Scientist: The target is a RelE/StbE family addiction module toxin from Bacillota, and the binder is an antibody Fv facing a site of helices, strands and loops. Numbering is sequential along each chain.

Target: MSWDIVYTAGARRDLRDIYEYIAYELLVPETAAGQTQRIMKEIRALDEMPMRFRLYEEEPWHSEGLRFFPVDNYLVFYLPDETRNTVSIVRIMYGGRDIRRQLSETEIEY

Starting design: VH: QVQLVQSGAEVKKPGASVKVSCKASGYTFRSYDIHWVRQAPGQGLEWMGYIDLVLGTTKYNEKFRGKATMTSDTSASTAYMELSSLRSDDTAVYYCARFGDGTQGFAYWGQGTTVTVSS VL: DIVMTQSPSTLSASVGDRVTITCKASQDINIFLAWYQQKPGKAPKLLISDADRLQSGVPSRFSGSGSGTEFTLTISSLQPDDFATYFCQQKSYGVRTFGQGTKLEIK

Backbone model:
């Protein structure tokens, strides 16, 4: 069964920030493009079996069904919705960051 | 069924190079990265890097940058890893590996290729 | 790089024993840890992914637990087929690293 992938405003902002950091602060724009393309490729694979990755352990996100998986140095957080057969990409964060704080500040907007 | 079949054992002298192949079957070759892992005699496992077959890009463990070169031939469903400027401490078994379905653990491994570097 | 430290390095046990192998990460890797079994001359076999997710076809006597920096692999009743070397592997960051291995030997 194929699921539709939808990026939230937060996830689009995260992806842009990742690109801009690598391209403009690290001055490696080809690497920035490659990294963001790889993240997006792995996200597209959630169109099948999106329940395969672990639930986030802390509330309120655990009860809401937030799941996550790594891509290179980044964590992708997403919400599958079985009633609509959609996967909402909530956040894309560098793995060494304060995940709990960043998620607590997250509002889902499309 | 998914299979990864590697090329046979190699004996090389210091300074030479070697190219190990990993032929995939039983799945769509481009759908999964091919990773390379080495194991020196009596030692543990070391991840060397991967090749992304969709994007054509590679990522190397920094320890192997400049030593290893990962390539592929999509028409042959085959991944390659070339080791250059061989030294005796490159003696190891080299594995190719692929993630399992729905996991980022290595569920599928080649049988391994022994590379022996001796003078 | 994240250093993965296993203990013990060698473990002697008898058939029927309960054994526990630990793996410590040098920094928080959440649940992104896998366990592998390797027998001499063979490629590693994936046992557990995501700290506690048993792979299809792996006997239920194997279990994993842990999060953050400390993880365990438990074999509840050791069988003859279980004498092997066990590796943990972190997969939280781009550079994947393995523990040094734990050799499980027959007593």
């Amino acid at each position: 069964m194929s699921w539709d992938i939808v990026y939230t405003a937060g996830a689009r902002r995260d992806l842009r920030d990742i690109y801009e950091y690598i391209a403009y602060e690290l001055l490696v724009p080809e690497t920035a493009a490659g990294q963001t393309q790889r993240i997006m490729k792995e996200i597209r694979a959630l169109d099948e079996m999106p329940m395969r990755f672990r639930l986030y352990e802390e509330e309120p996100w655990h009860s809401e069904g937030l799941r996550f998986f790594p891509v290179d140095n980044y964590l992708v957080f997403y919400l599958p919705d079985e009633t609509r057969n959609t996967v909402s990409i909530v956040r894309i964060m560098y793995g060494g960051r304060d995940i709990r704080r960043q998620l607590s500040e997250t509002e889902i907007e499309y | 069924q998914v299979q990864l079949v590697q090329s046979g054992a190699e004996v090389k002298k210091p300074g030479a190079s070697v190219k190990v192949s990993c032929k995939a079957s039983g799945y769509t070759f481009r759908s999964y990265d091919i990773h390379w892992v080495r194991q020196a005699p009596g030692q543990g496992l070391e991840w060397m890097g991967y090749i992304d077959l969709v994007l054509g890009t590679t990522k190397y463990n920094e320890k192997f940058r400049g030593k290893a070169t990962m390539t592929s031939d999509t028409s042959a469903s085959t991944a390659y890893m070339e080791l250059s400027s061989l030294r005796s401490d490159d003696t190891a078994v080299y594995y190719c590996a692929r993630f399992g379905d729905g996991t980022q653990g290595f569920a599928y491994w080649g049988q391994g290729t022994t590379v022996t570097v001796s003078s | 790089d994240i250093v993965m430290t296993q203990s013990p390095s060698t473990l002697s046990a008898s058939v029927g024993d309960r054994v526990t192998i630990t793996c410590k990460a040098s920094q928080d890797i959440n649940i992104f840890l896998a366990w592998y079994q390797q027998k001499p001359g063979k490629a590693p076999k994936l046992l557990i992914s995501d700290a506690d997710r048993l792979q299809s076809g792996v006997p239920s006597r194997f279990s994993g637990s842990g999060s953050g920096t400390e993880f365990t692999l438990t074999i509840s009743s050791l069988q003859p087929d279980d004498f092997a070397t066990y590796f943990c592997q972190q997969k939280s960051y781009g550079v994947r690293t393995f523990g040094q291995g734990t050799k499980l030997e027959i007593k």

Colleague: All structures and outcomes here are computed, not measured. The heavy chain mainly meets the target's basic helical residues R38 and K41. The light chain covers the target's nonpolar strand residues F68, P70 and L75, plus loop residues R54, N73 and G95.

Scientist: Light-chain S92 only grazes target P70 and D72. With S92F, is predicted binding tightened or loosened?

Colleague: Tightened, by the look of the prediction, so this candidate becomes the running best. The ring rests against target N73, L75 and G95, probably filling space that serine leaves empty.

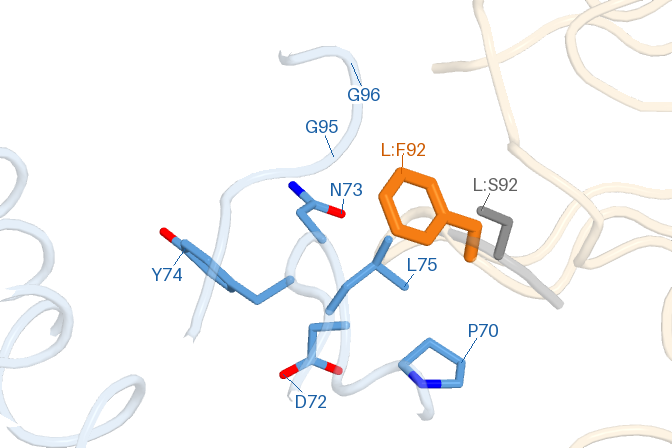
Light-chain S92F, with the old side chain gray, the new one orange, and target residues including N73, L75 and G95 blue. These views use one predicted model apiece and draw its polar contacts as dashes; the text goes by what most predictions agree on, which may be fewer bonds.

Scientist: Light-chain F32 contacts target F68, P70 and L75, and light-chain Y93 now lies against target N73. Does F32Y+Y93S improve modelled binding?

Colleague: No, predicted binding is far worse. Y32 keeps those partners, but S93 only brushes target D72 and N73. Light-chain F92 loses target L75, though heavy-chain D52 gains packing against target K41. Neither mutation can be blamed alone.

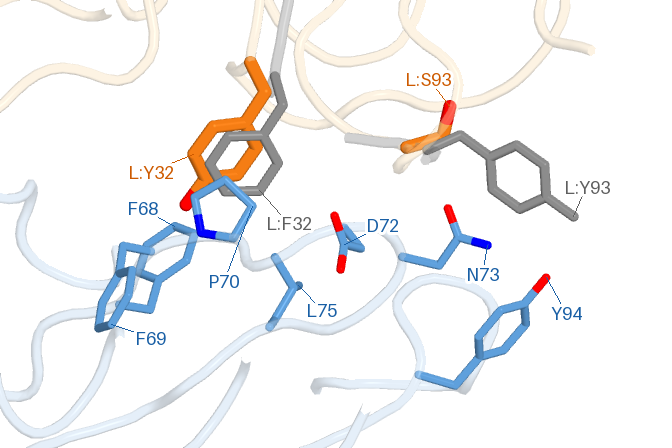
Light-chain F32Y+Y93S near target F68, P70, N73 and L75.

Scientist: Light-chain F92 touches target N73, L75 and G95. Is F92R expected to bind more firmly than the running best?

Colleague: No, much less firmly in the prediction, with no reliable placement. A charge probably suits the surface around target L75 poorly.

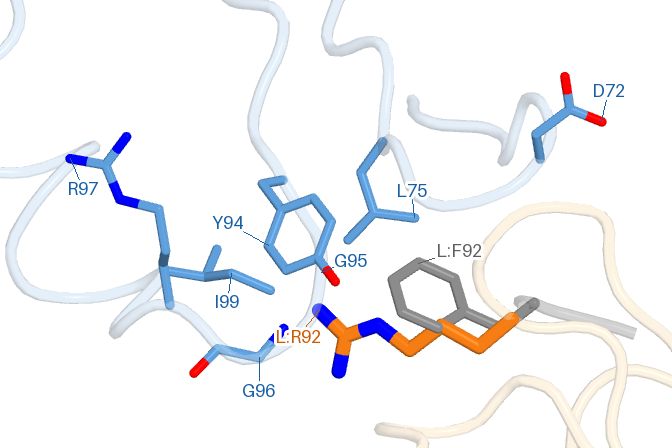
Light-chain F92R overlaid on the earlier pose, near target L75, G95 and R97.

Scientist: Heavy-chain L55 leans on target R38 and K41. Would L55R compromise the predicted hold?

Colleague: Yes, severely, and the pose becomes uncertain. Those two basic residues may repel arginine.

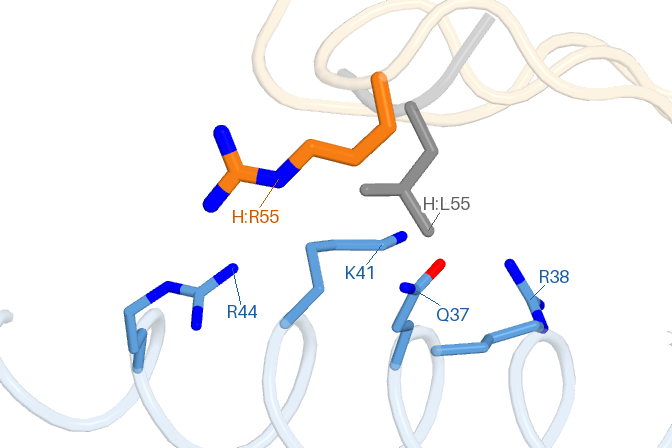
Heavy-chain L55R overlaid on the earlier pose, near target Q37, R38 and K41.

Scientist: Light-chain Y93 rests on target N73. Does Y93K leave computed affinity intact?

Colleague: No, computed affinity drops sharply. No dependable pose shows why, though flexible lysine may be a poor substitute for a flat ring.

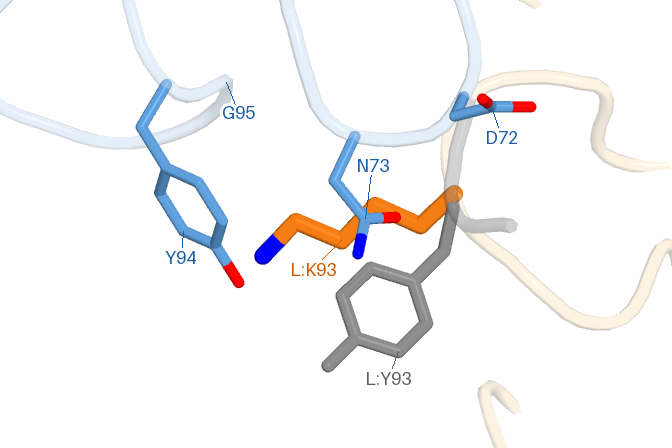
Light-chain Y93K near target D72, N73 and G95.

Scientist: Light-chain D50 lies against target R54, with a backbone hydrogen bond, while light-chain R53 skims target R52 and R54. Would D50L+R53Y hurt the modelled grip?

Colleague: Yes, it is predicted to weaken. The binder shifts, putting L50 against target P70 and Y53 against target R54. Light-chain N30 and Y93 gain hydrogen bonds, but heavy-chain Q104 loses its bond to target P70, and light-chain F92 leaves target L75. The losses may outweigh the gains.

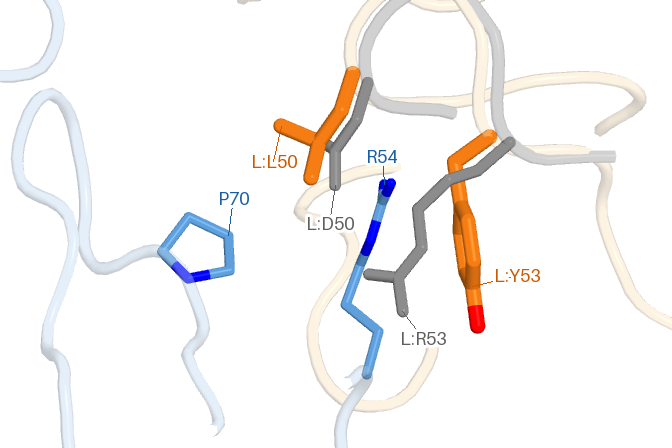
Light-chain D50L+R53Y near target R54 and P70, with the old binder overlaid on the new pose.

Scientist: Heavy-chain D52 forms salt bridges with target R38 and K41, and light-chain F92 meets target N73, L75 and G95. Does D52Y+F92Y tighten or loosen predicted binding?

Colleague: It loosens it greatly in the prediction, leaving the contacts unresolved. Losing the salt bridges is a plausible cause, but the added hydroxyl at light-chain 92 could contribute.

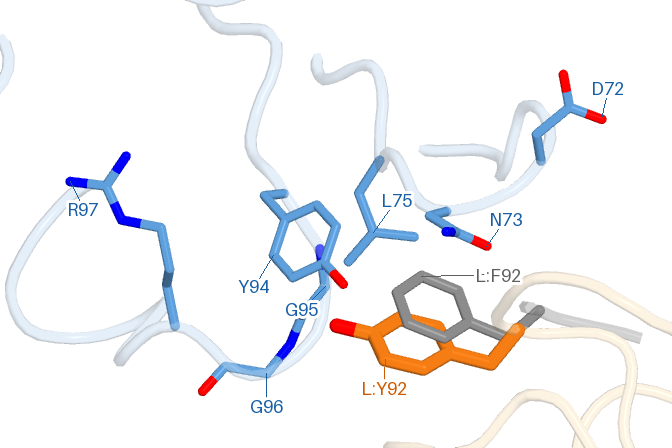
Light-chain F92Y overlaid on the earlier pose, near target N73, L75 and G95.

Scientist: Heavy-chain Y50 hydrogen-bonds to target R38 and D72, and heavy-chain V54 touches target K41. Is Y50D+V54Y predicted to stick better?

Colleague: No, modelled binding is much worse, without a trustworthy pose. Aspartate may fall short of those bonds and repel target D72, or the new tyrosine may crowd target K41.

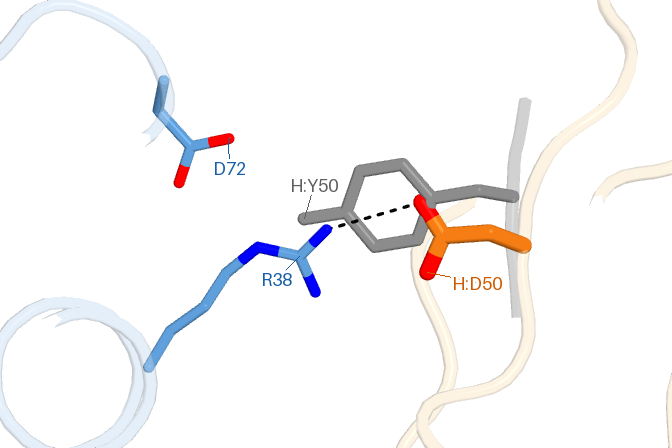
Heavy-chain Y50D near target R38 and D72.

Scientist: Back to light-chain F92, against target N73, L75 and G95: is the target expected to be held more firmly with F92E?

Colleague: No, less firmly, as computed. Glutamate hardly reaches target P70, D72 and N73. With both charges disfavored, this position seems to prefer nonpolar bulk.

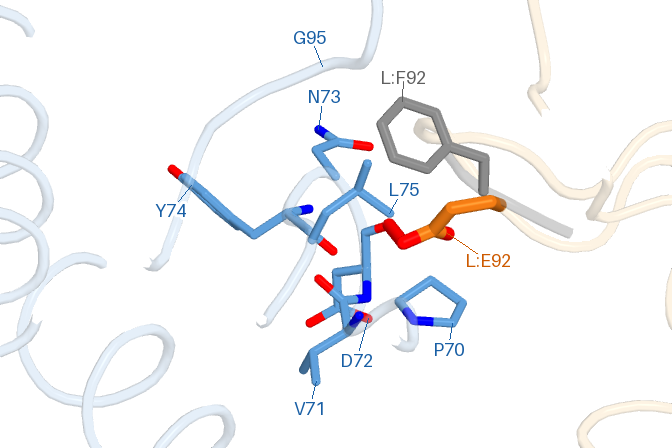
Light-chain F92E near target P70, D72, N73 and L75.

Scientist: Light-chain F32 covers target F68, P70 and L75, and light-chain D52 forms a salt bridge with target R54. Would F32T+D52E compromise the modelled hold?

Colleague: Yes, badly, and no clear pose emerges. Threonine probably covers too little of the nonpolar patch, although the longer acid may also fit poorly.

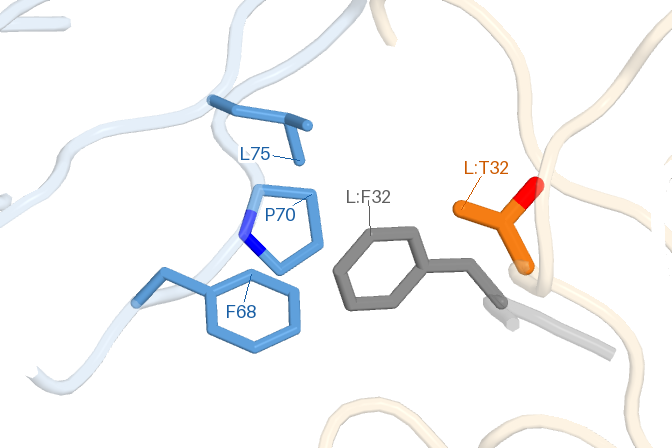
Light-chain F32T overlaid on the earlier pose, near target F68, P70 and L75.

Scientist: Light-chain K91 has no lasting contact with the target. Does K91Y leave predicted affinity unchanged?

Colleague: No, predicted affinity actually increases, and K91Y joins S92F in the running best. Tyrosine only grazes target P70, so the contacts don't explain the gain.

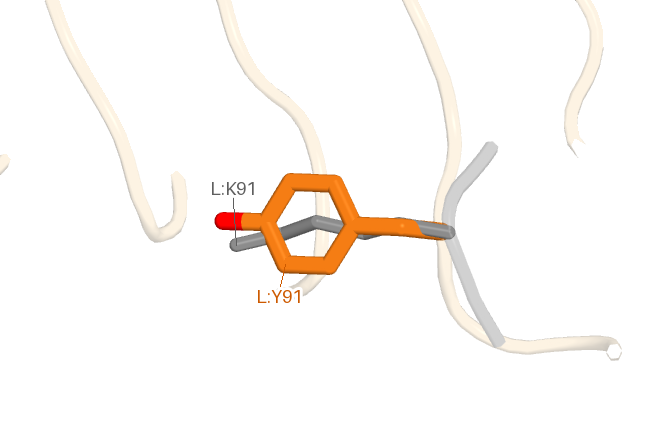
Light-chain K91Y, with no target residue close enough to draw.

Scientist: Light-chain F32 still spans target F68, P70 and L75. Would F32V hurt the computed grip?

Colleague: Yes, weaker binding is expected. Valine reaches only target F68. Light-chain I31 loses target F68 and light-chain F92 loses target G95, while heavy-chain L55 and light-chain Y93 gain contacts. Spanning this patch seems to take a larger side chain.

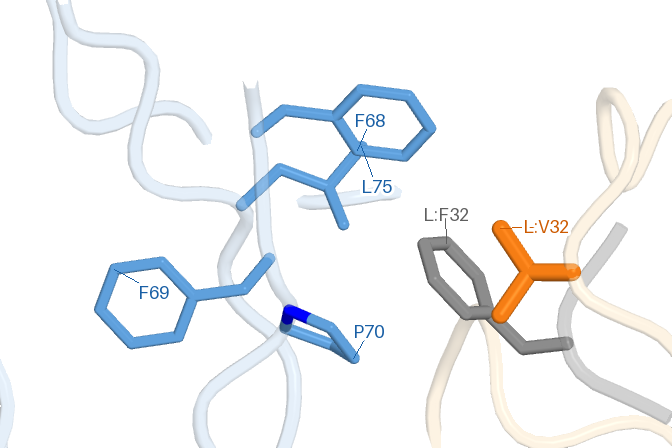
Light-chain F32V near target F68, P70 and L75.

Scientist: Heavy-chain D33 forms salt bridges with target R38 and K41, close to target E42, and light-chain D52 pairs with target R54. With D33K+D52E, is modelled binding tightened or loosened?

Colleague: Greatly loosened in the prediction, with no settled pose. Lysine probably turns attraction into repulsion, though this candidate doesn't separate the two mutations.

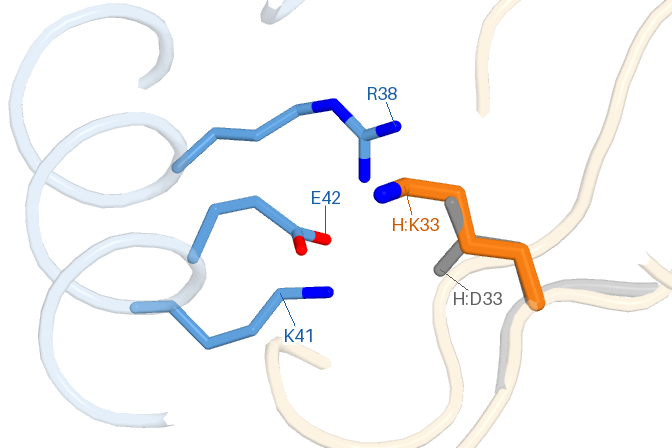
Heavy-chain D33K overlaid on the earlier pose, near target R38, K41 and E42.

Scientist: Heavy-chain D33Q makes that same partner of target R38 and K41 neutral. Is it predicted to stick better?

Colleague: No, predicted binding is far worse, and the placement is uncertain. The salt bridges apparently matter more than any repulsion from target E42.

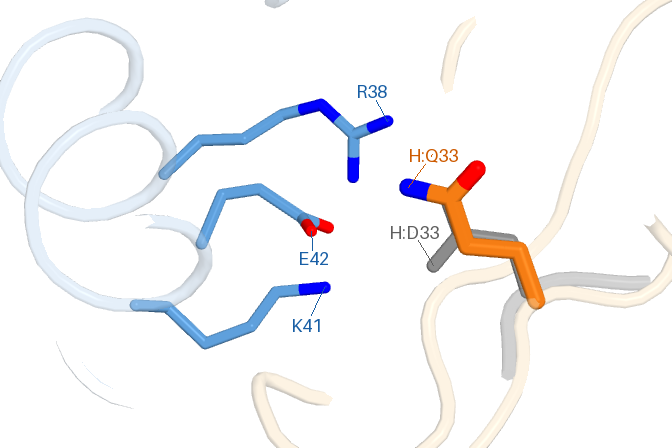
Heavy-chain D33Q overlaid on the earlier pose, near target R38, K41 and E42.

Scientist: Light-chain D50 has packing and a backbone hydrogen bond with target R54. Is D50S expected to bind more firmly than the running best?

Colleague: No, far less firmly, as modelled. The new contacts can't be read reliably, but an acid beside target R54 may matter even without a salt bridge.

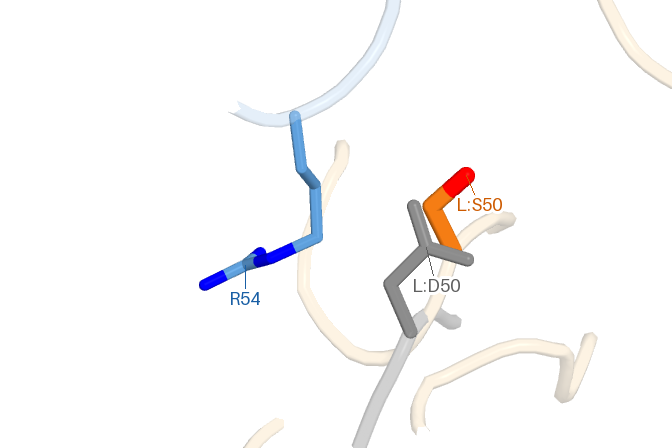
Light-chain D50S near target R54.

Scientist: Light-chain R53 now hydrogen-bonds to the backbone of target R52, and light-chain F92 rests on target L75, G95 and G96. Would R53E+F92M compromise the predicted hold?

Colleague: Unlikely; the hold is predicted to tighten, and both mutations enter the running best. E53 lies against target R54 and forms a salt bridge with it, while M92 keeps target L75 and G95. The charge pairing plausibly helps while methionine preserves nonpolar contact, but neither earns the credit alone.

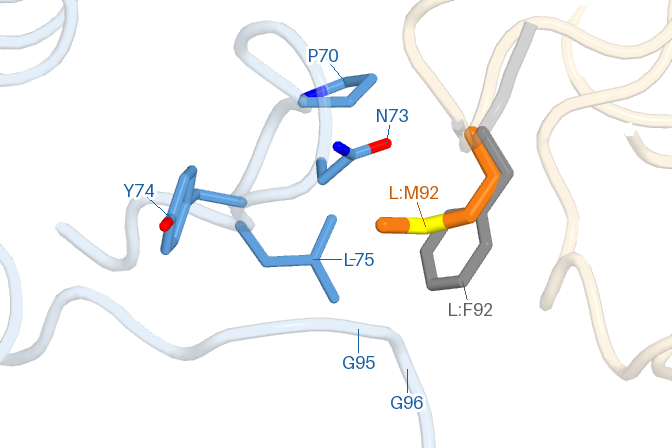
Light-chain F92M near target L75, G95 and G96.

Scientist: Heavy-chain Q104 touches target P70 and hydrogen-bonds to its backbone. The backbone of light-chain G94 bonds to target D72 and N73. Would Q104W+G94E hurt the modelled grip?

Colleague: Yes, predicted binding weakens greatly, with no credible pose. Tryptophan may forfeit the hydrogen bond, or replacing glycine may strain its loop.

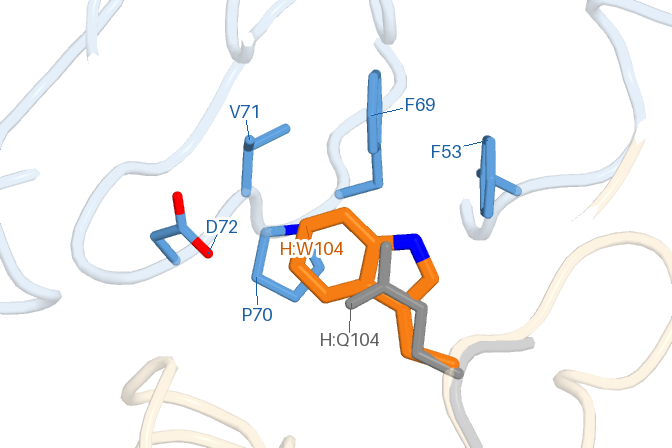
Heavy-chain Q104W overlaid on the earlier pose, near target F69, P70 and D72.

Scientist: Which candidate is best overall?

Colleague: The one carrying light-chain R53E+K91Y+S92M relative to the start. It is predicted to bind far better than the starting design, with a confidently modelled interface.

Final design: VH: QVQLVQSGAEVKKPGASVKVSCKASGYTFRSYDIHWVRQAPGQGLEWMGYIDLVLGTTKYNEKFRGKATMTSDTSASTAYMELSSLRSDDTAVYYCARFGDGTQGFAYWGQGTTVTVSS VL: DIVMTQSPSTLSASVGDRVTITCKASQDINIFLAWYQQKPGKAPKLLISDADELQSGVPSRFSGSGSGTEFTLTISSLQPDDFATYFCQQYMYGVRTFGQGTKLEIK

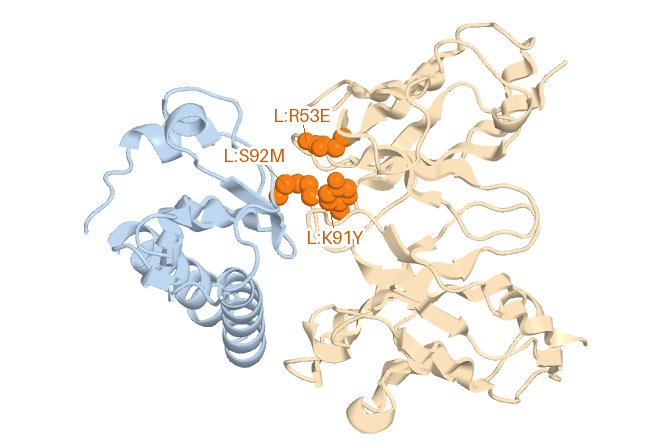
The whole final complex, with the target pale blue, the binder pale orange and side chains that differ from the start as orange spheres.

Scientist: What does this target want from a binder?

Colleague: The predictions favor acids facing two basic spots. Heavy-chain D33 and D52 pair with target R38 and K41, supported by hydrogen bonds from heavy-chain Y50 and nonpolar contact from heavy-chain V54 and L55. Light-chain D50, D52 and E53 gather around target R54.

For the target's nonpolar patch, they favor phenylalanine at light-chain 32 and phenylalanine or methionine at light-chain 92. Tyrosine is preferred to lysine at light-chain 91 and 93. Heavy-chain Q104 and light-chain G94 supply hydrogen bonds that look worth keeping, though they are only changed together.

The predictions argue against removing the acids, putting positive charge beside target R38 and K41, shrinking light-chain 32, or placing either charge at light-chain 92.